Student: The target is a sulfate transporter from Actinotalea, possibly a single domain of it: MELQPATGVDPPAVDLDPTPGGAAVGPPPLPPAQPVPVESVPSVDEFAGSVTVTRQDDHVVVLLVGEIDVEMKDELFDALQEAARHGVAVRVDCGAVTFIDSTGISGLAWLANLAAEVPCLVAVPPVMYELLQLTGMDHVFRFAT

The starting minibinder is: SIEGRRQNIKDDSVAAFNELVELYAEAKKEKGSSPAALAEYRKVKQGIIDSYDIIENFFLDDAPAILAPYRASYAEVRAD

Predicted complex (target, then binder):
Amino acid sequence: MELQPATGVDPPAVDLDPTPGGAAVGPPPLPPAQPVPVESVPSVDEFAGSVTVTRQDDHVVVLLVGEIDVEMKDELFDALQEAARHGVAVRVDCGAVTFIDSTGISGLAWLANLAAEVPCLVAVPPVMYELLQLTGMDHVFRFAT
Amino acid sequence: SIEGRRQNIKDDSVAAFNELVELYAEAKKEKGSSPAALAEYRKVKQGIIDSYDIIENFFLDDAPAILAPYRASYAEVRAD
């Protein structure tokens, strides 16, 4: 039964993308809704995301806000490299992300390659989590709410 | 450590890429049958492109070897 119940793979980190099942590989569990903004709209100049790196006592917080796309690639990769250079745990706060594309996911994958420990993605929006799952990158990270 | 998980990440990423490639042929065939089928085709096509780029950025120097078996399939996807 698809491992079933409800969310047998229902740790909040799995979040029902496909729900009710989450991790089934054989049966193609599809999400009933897939609001992934894959259409690259040309927001070339007015809508900018932001990234902020803040060192805490025993970890670094990378705060992502807004649209994380090619327009902020240099800033994003510089910030992620800075975060990794601290040599401590990295938490990426995703709760204010409104759009993310392959540039953003590629940066996070690159961070996972550089970081001393497995990075933790915090408050990942459902559309971002779906993109992580579709690309097989959801297993690269730890997740927190 | 990330090094101990690297093989699992590789297997998962390649499996995700392959699943999308398997969906592509049917999605392309069905794209003209409804607006929903067209949306599915676009999603699968973009997913393949995204998955390929993410593998390149995570695996860096190892990515060419990982992706070599899939270059022909990827080129067909990019060619429209």

Every structure here, and every gain, loss or tie in binding, is computed rather than measured.

What does R to H at binder position 5 do?

Tutor: It is predicted to weaken binding. R5, on the first helix, rests against target V118 and hydrogen bonds to the backbone of H139. Histidine may be too short to do this, and the mutant has no reliable placement.

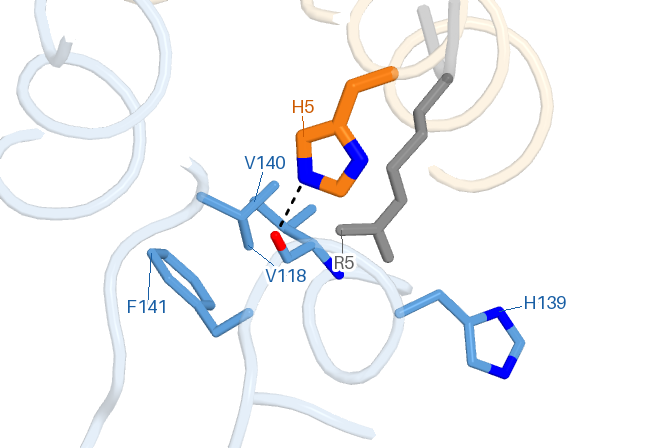
R to H at position 5 near target V118 and H139, with the old side chain gray, the new one orange and target residues blue. In every panel, a dashed line is a polar contact in that particular model; a bond that most other predictions lack is treated as absent in the text.

Student: What about S to H at position 51 with N to G at position 57?

Tutor: This mutant is also predicted to bind more weakly, and its position is uncertain. On the second helix, S51 grazes target T135 and N57 hydrogen bonds to target S106. Glycine cannot make that side-chain bond and tends to loosen helices, but either mutation could be responsible.

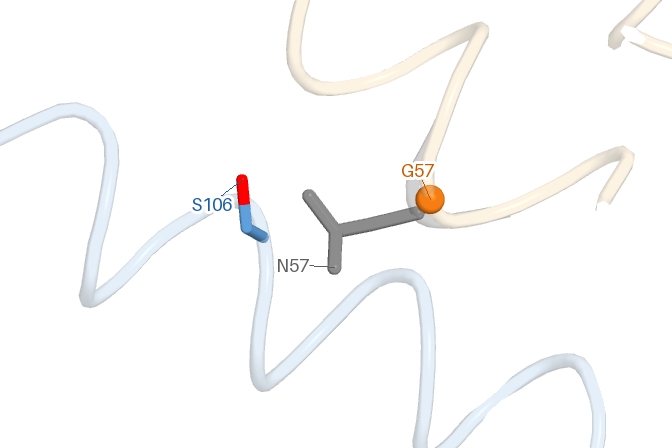
N to G at position 57, beside target S106.

Student: And N to D at position 57 with A to D at position 75?

Tutor: Tighter binding is predicted, making this the incumbent. D57 trades the bond to target S106 for a salt bridge with K73, while D75, on the third helix, has no lasting contact. The binder shifts: R5 now bonds to the target backbone at A112 and A115 instead of H139, and I9 gains target M137. The charge pair plausibly helps, though it is not isolated.

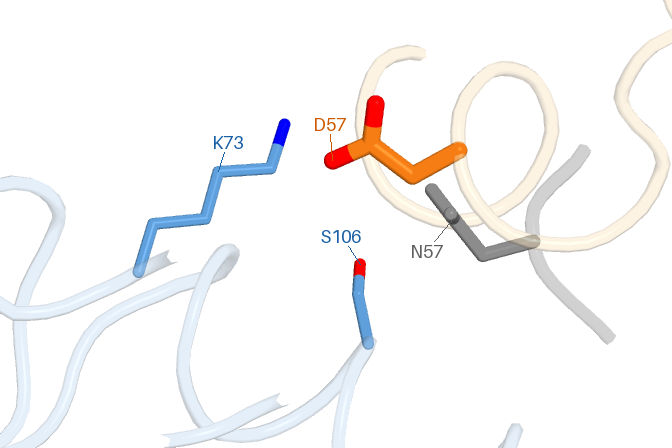
N to D at position 57, with target K73 and S106.

Student: How about I to Y at position 2, G to L at position 47 and F to Y at position 58?

Tutor: The mutant is predicted to bind much more weakly. L47 gains packing against target L3 and L134, but Y2 loses a faint touch on N113. Where F58 lies against target A109, W110 and N113, Y58 keeps only A109. The binder moves, and R5 loses its bond to target A115. The blame cannot be divided.

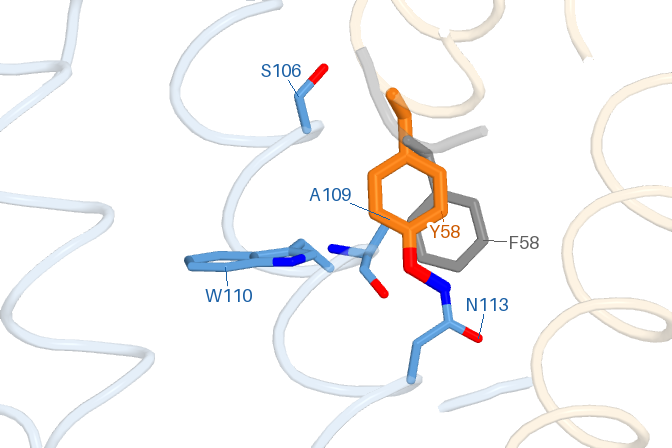
F to Y at position 58, among target A109, W110 and N113.

Student: What follows from I to P at position 2, R to F at position 5 and K to L at position 43?

Tutor: Much weaker predicted binding. In a shifted pose, F5 lies against target A112, N113 and V140 but cannot donate arginine's hydrogen bonds. L43 keeps target L134 yet loses lysine's salt bridge to E130, and P2 makes no stable contact. Greasy packing seems a poor substitute for those polar links.

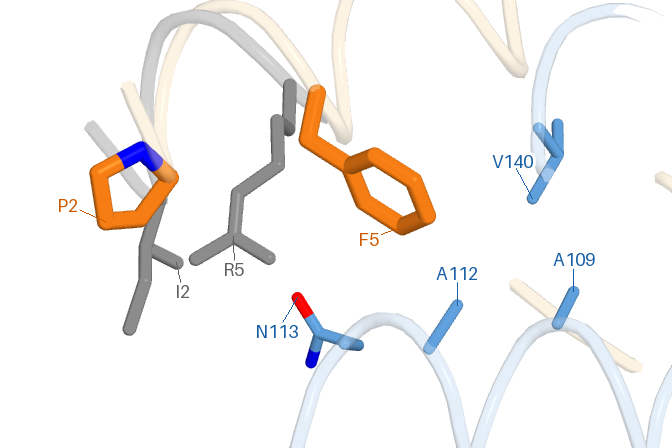
R to F at position 5 and I to P at position 2, near target A112, N113 and V140.

Student: And I to H at position 9 alone?

Tutor: Predicted binding is far weaker, with no dependable pose. I9 nestles against target M137 and V140, a nonpolar patch that probably suits a polar ring badly.

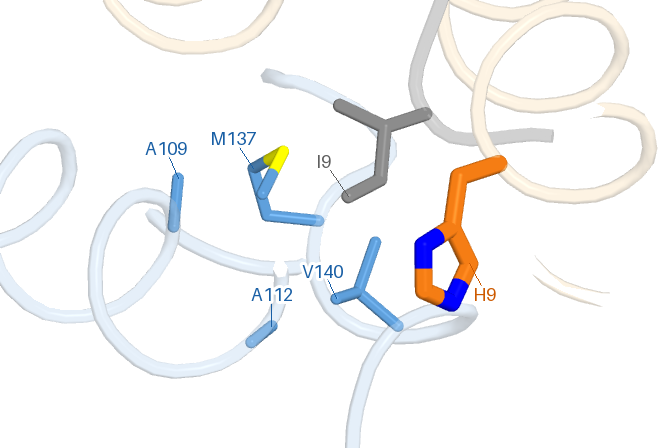
I to H at position 9, near target M137 and V140.

Student: What about I to P at position 2, G to A at position 47 and L to V at position 60?

Tutor: This mutant is predicted to bind much more tightly and becomes the incumbent. A47 packs against target L134, which glycine only brushes. P2 and the loop residue V60 give up marginal contacts with target N113 and W110, and R5 loses its bond to A115. Alanine may fill a small gap and steady the helix, but the credit belongs to the set.

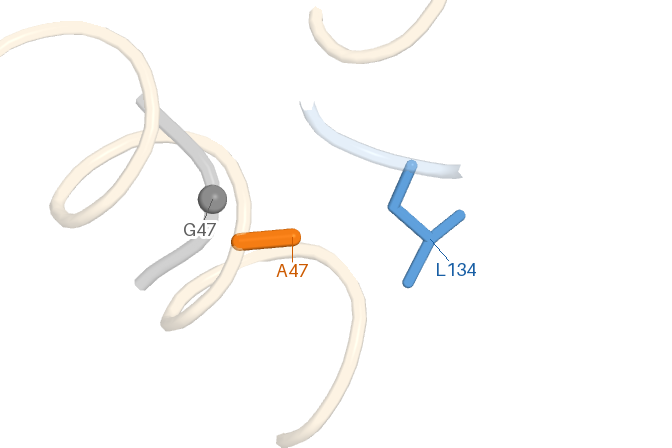
G to A at position 47, beside target L134.

Student: Then R to A at position 5, L to I at position 20 and A to D at position 47?

Tutor: They are predicted to bind far more weakly, and no clear pose emerges. Alanine cannot keep R5's bond to target A112. Binder L20 and A47 both meet target L134, so a reshaped side chain and a charge could each disturb that packing.

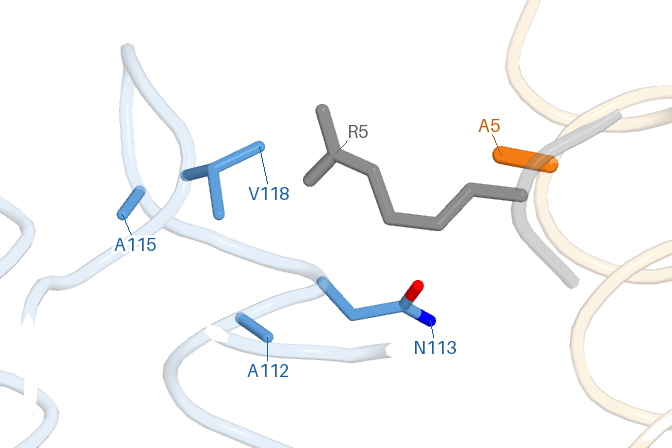
R to A at position 5, near target A112 and A115.

Student: How do K to Y at position 43, D to S at position 53 and D to A at position 57 fare?

Tutor: Binding is predicted to be much weaker. Y43 retains target L134 but loses the E130 salt bridge. S53, like the aspartate, only skims the target, while A57 settles against target S106. The binder shifts, bringing R5 onto target V118 and F58 onto A112, and taking I9 off M137. The lost charge pair is one suspect.

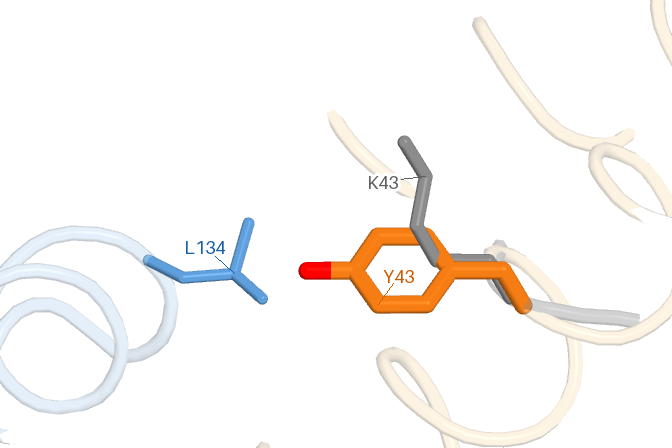
K to Y at position 43, beside target L134.

Student: What about just R to L at position 5?

Tutor: That mutant is predicted to bind much more weakly. Leucine touches target A112 but cannot hydrogen bond to its backbone, and binder I54 loses target M137. This suggests arginine's polar tip matters beyond simply filling space.

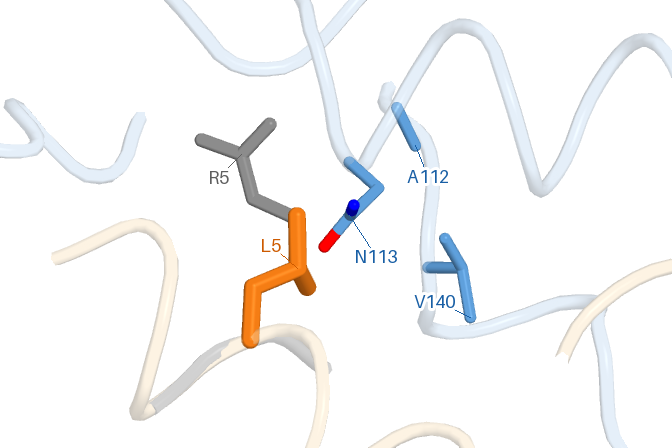
R to L at position 5, near target A112.

Student: And L to F at position 20?

Tutor: The prediction is far weaker binding. F20 still meets target L134, but binder A47 no longer does. Perhaps the larger ring crowds its neighbor away.

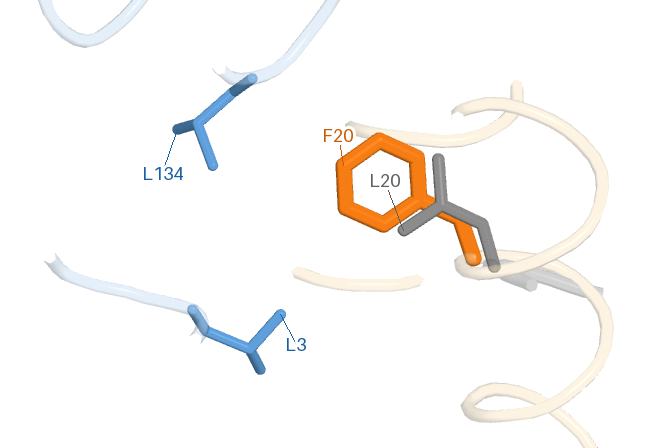
L to F at position 20, with target L3 and L134.

Student: What of R to I at position 5, L to A at position 20 and K to F at position 43?

Tutor: Again the mutant is predicted to bind much more weakly, and it cannot be placed with confidence. These side chains cannot reproduce the hydrogen bond to target A112 or the salt bridge to E130, and alanine offers L134 less surface.

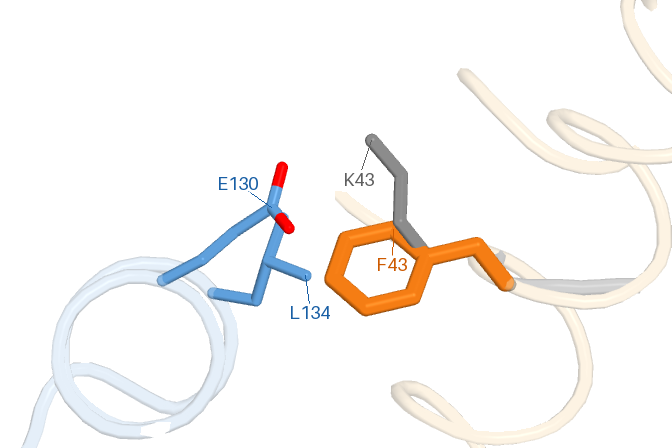
K to F at position 43, near target E130 and L134.

Student: What does D to N at position 12 do?

Tutor: It is predicted to bind more tightly, giving a new incumbent. D12 hydrogen bonds to target H139, whereas N12 simply rests against it. R5 regains target A115, and I54 loses M137. A neutral side chain may be cheaper to bury here, though the contacts leave the reason unclear.

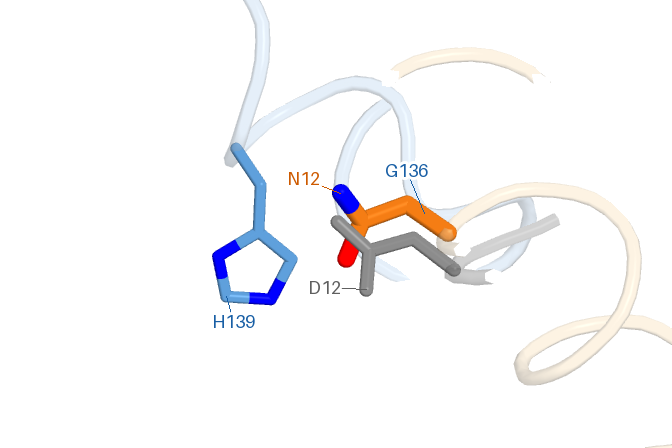
D to N at position 12, near target G136 and H139.

Student: And S to L at position 13, E to K at position 40 and S to V at position 51?

Tutor: Tighter binding is predicted, so all three carry forward. Both serines only graze target T135; now L13 packs against M137 and V51 against T135. K40, like the glutamate, has no persistent contact, while D57 gains a hydrogen bond to target S106. Fuller nonpolar packing is a likely contributor.

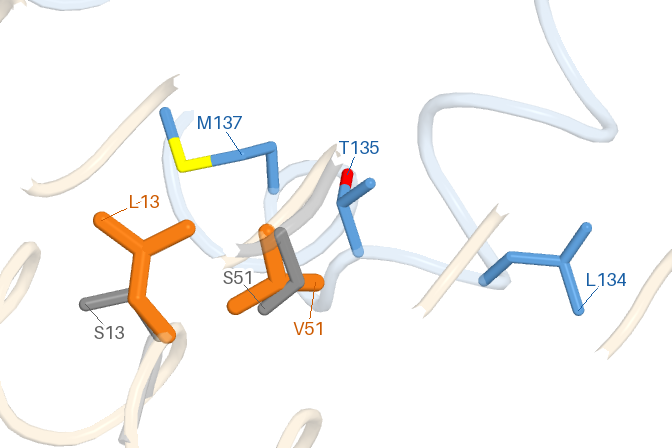
S to L at position 13 and S to V at position 51, near target T135 and M137.

Student: How about N to Y at position 12 with N to D at position 18?

Tutor: Predicted binding is about unchanged, and the incumbent stays. The pose shifts and Y12 reaches target V140 as well as H139, while position 18 still has no regular partner. Extra contact need not bring a gain.

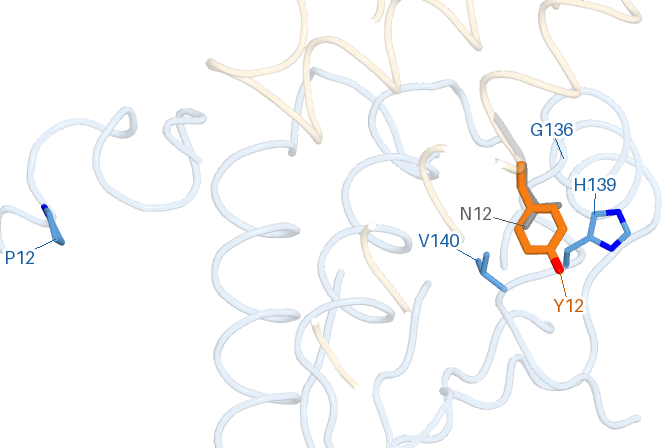
N to Y at position 12, near target H139 and V140.

Student: And F to Y at position 58 with E to K at position 76?

Tutor: This mutant is predicted to bind far more weakly. Y58 keeps target A109, W110 and N113, but D57 loses its hold on S106. Position 76 has no lasting target contact either way, so the added hydroxyl is the likelier cause, though it is never tested alone.

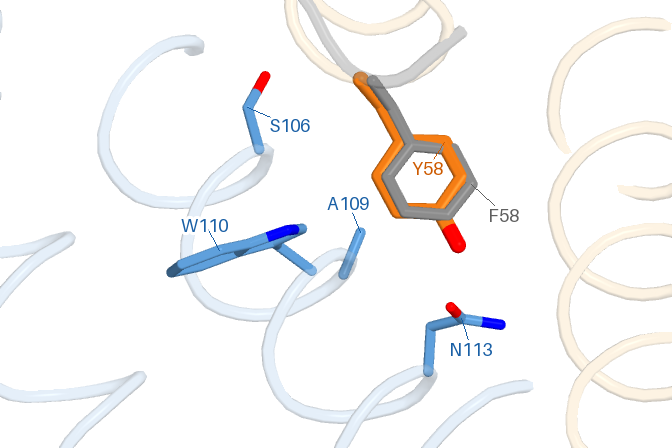
F to Y at position 58, with target S106, A109, W110 and N113.

Student: Which design is best overall?

Tutor: The incumbent with L13, K40 and V51, which also carries P2, N12, A47, D57, V60 and D75. It is predicted to bind much more tightly than the start: SPEGRRQNIKDNLVAAFNELVELYAEAKKEKGSSPAALAKYRKVKQAIIDVYDIIEDFFVDDAPAILAPYRASYDEVRAD

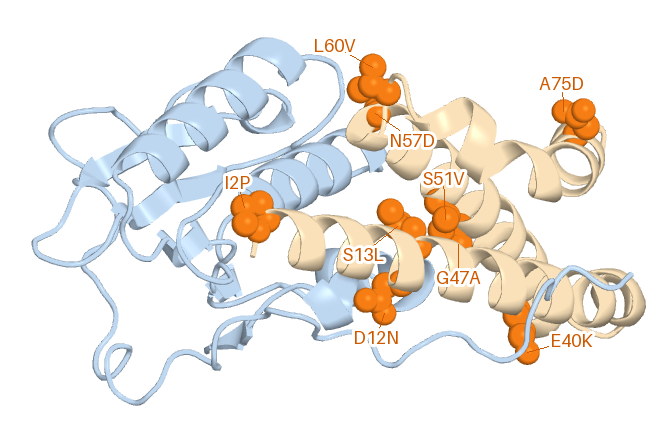
The final complex, with the target pale blue, the binder pale orange and side chains that differ from the start as orange spheres.

Student: So what does this target want from a binder?

Tutor: The predictions favor a nonpolar core across two helices. Binder I9 and L13 cover target M137, with I9 also on V140. A16, V51 and I54 meet target T135, L20 and a small A47 meet L134, and F58 lies against A109, W110 and N113.

Around that core, they favor binder R5 bonding to the target backbone at A112 and A115, K43 pairing with E130, D57 engaging K73 and S106, and a neutral residue at position 12 against H139.

They argue against replacing R5, putting histidine at position 9 or enlarging L20 to phenylalanine. Less certainly, since other mutations come along, they disfavor losing K43, aspartate at position 47 and tyrosine at position 58.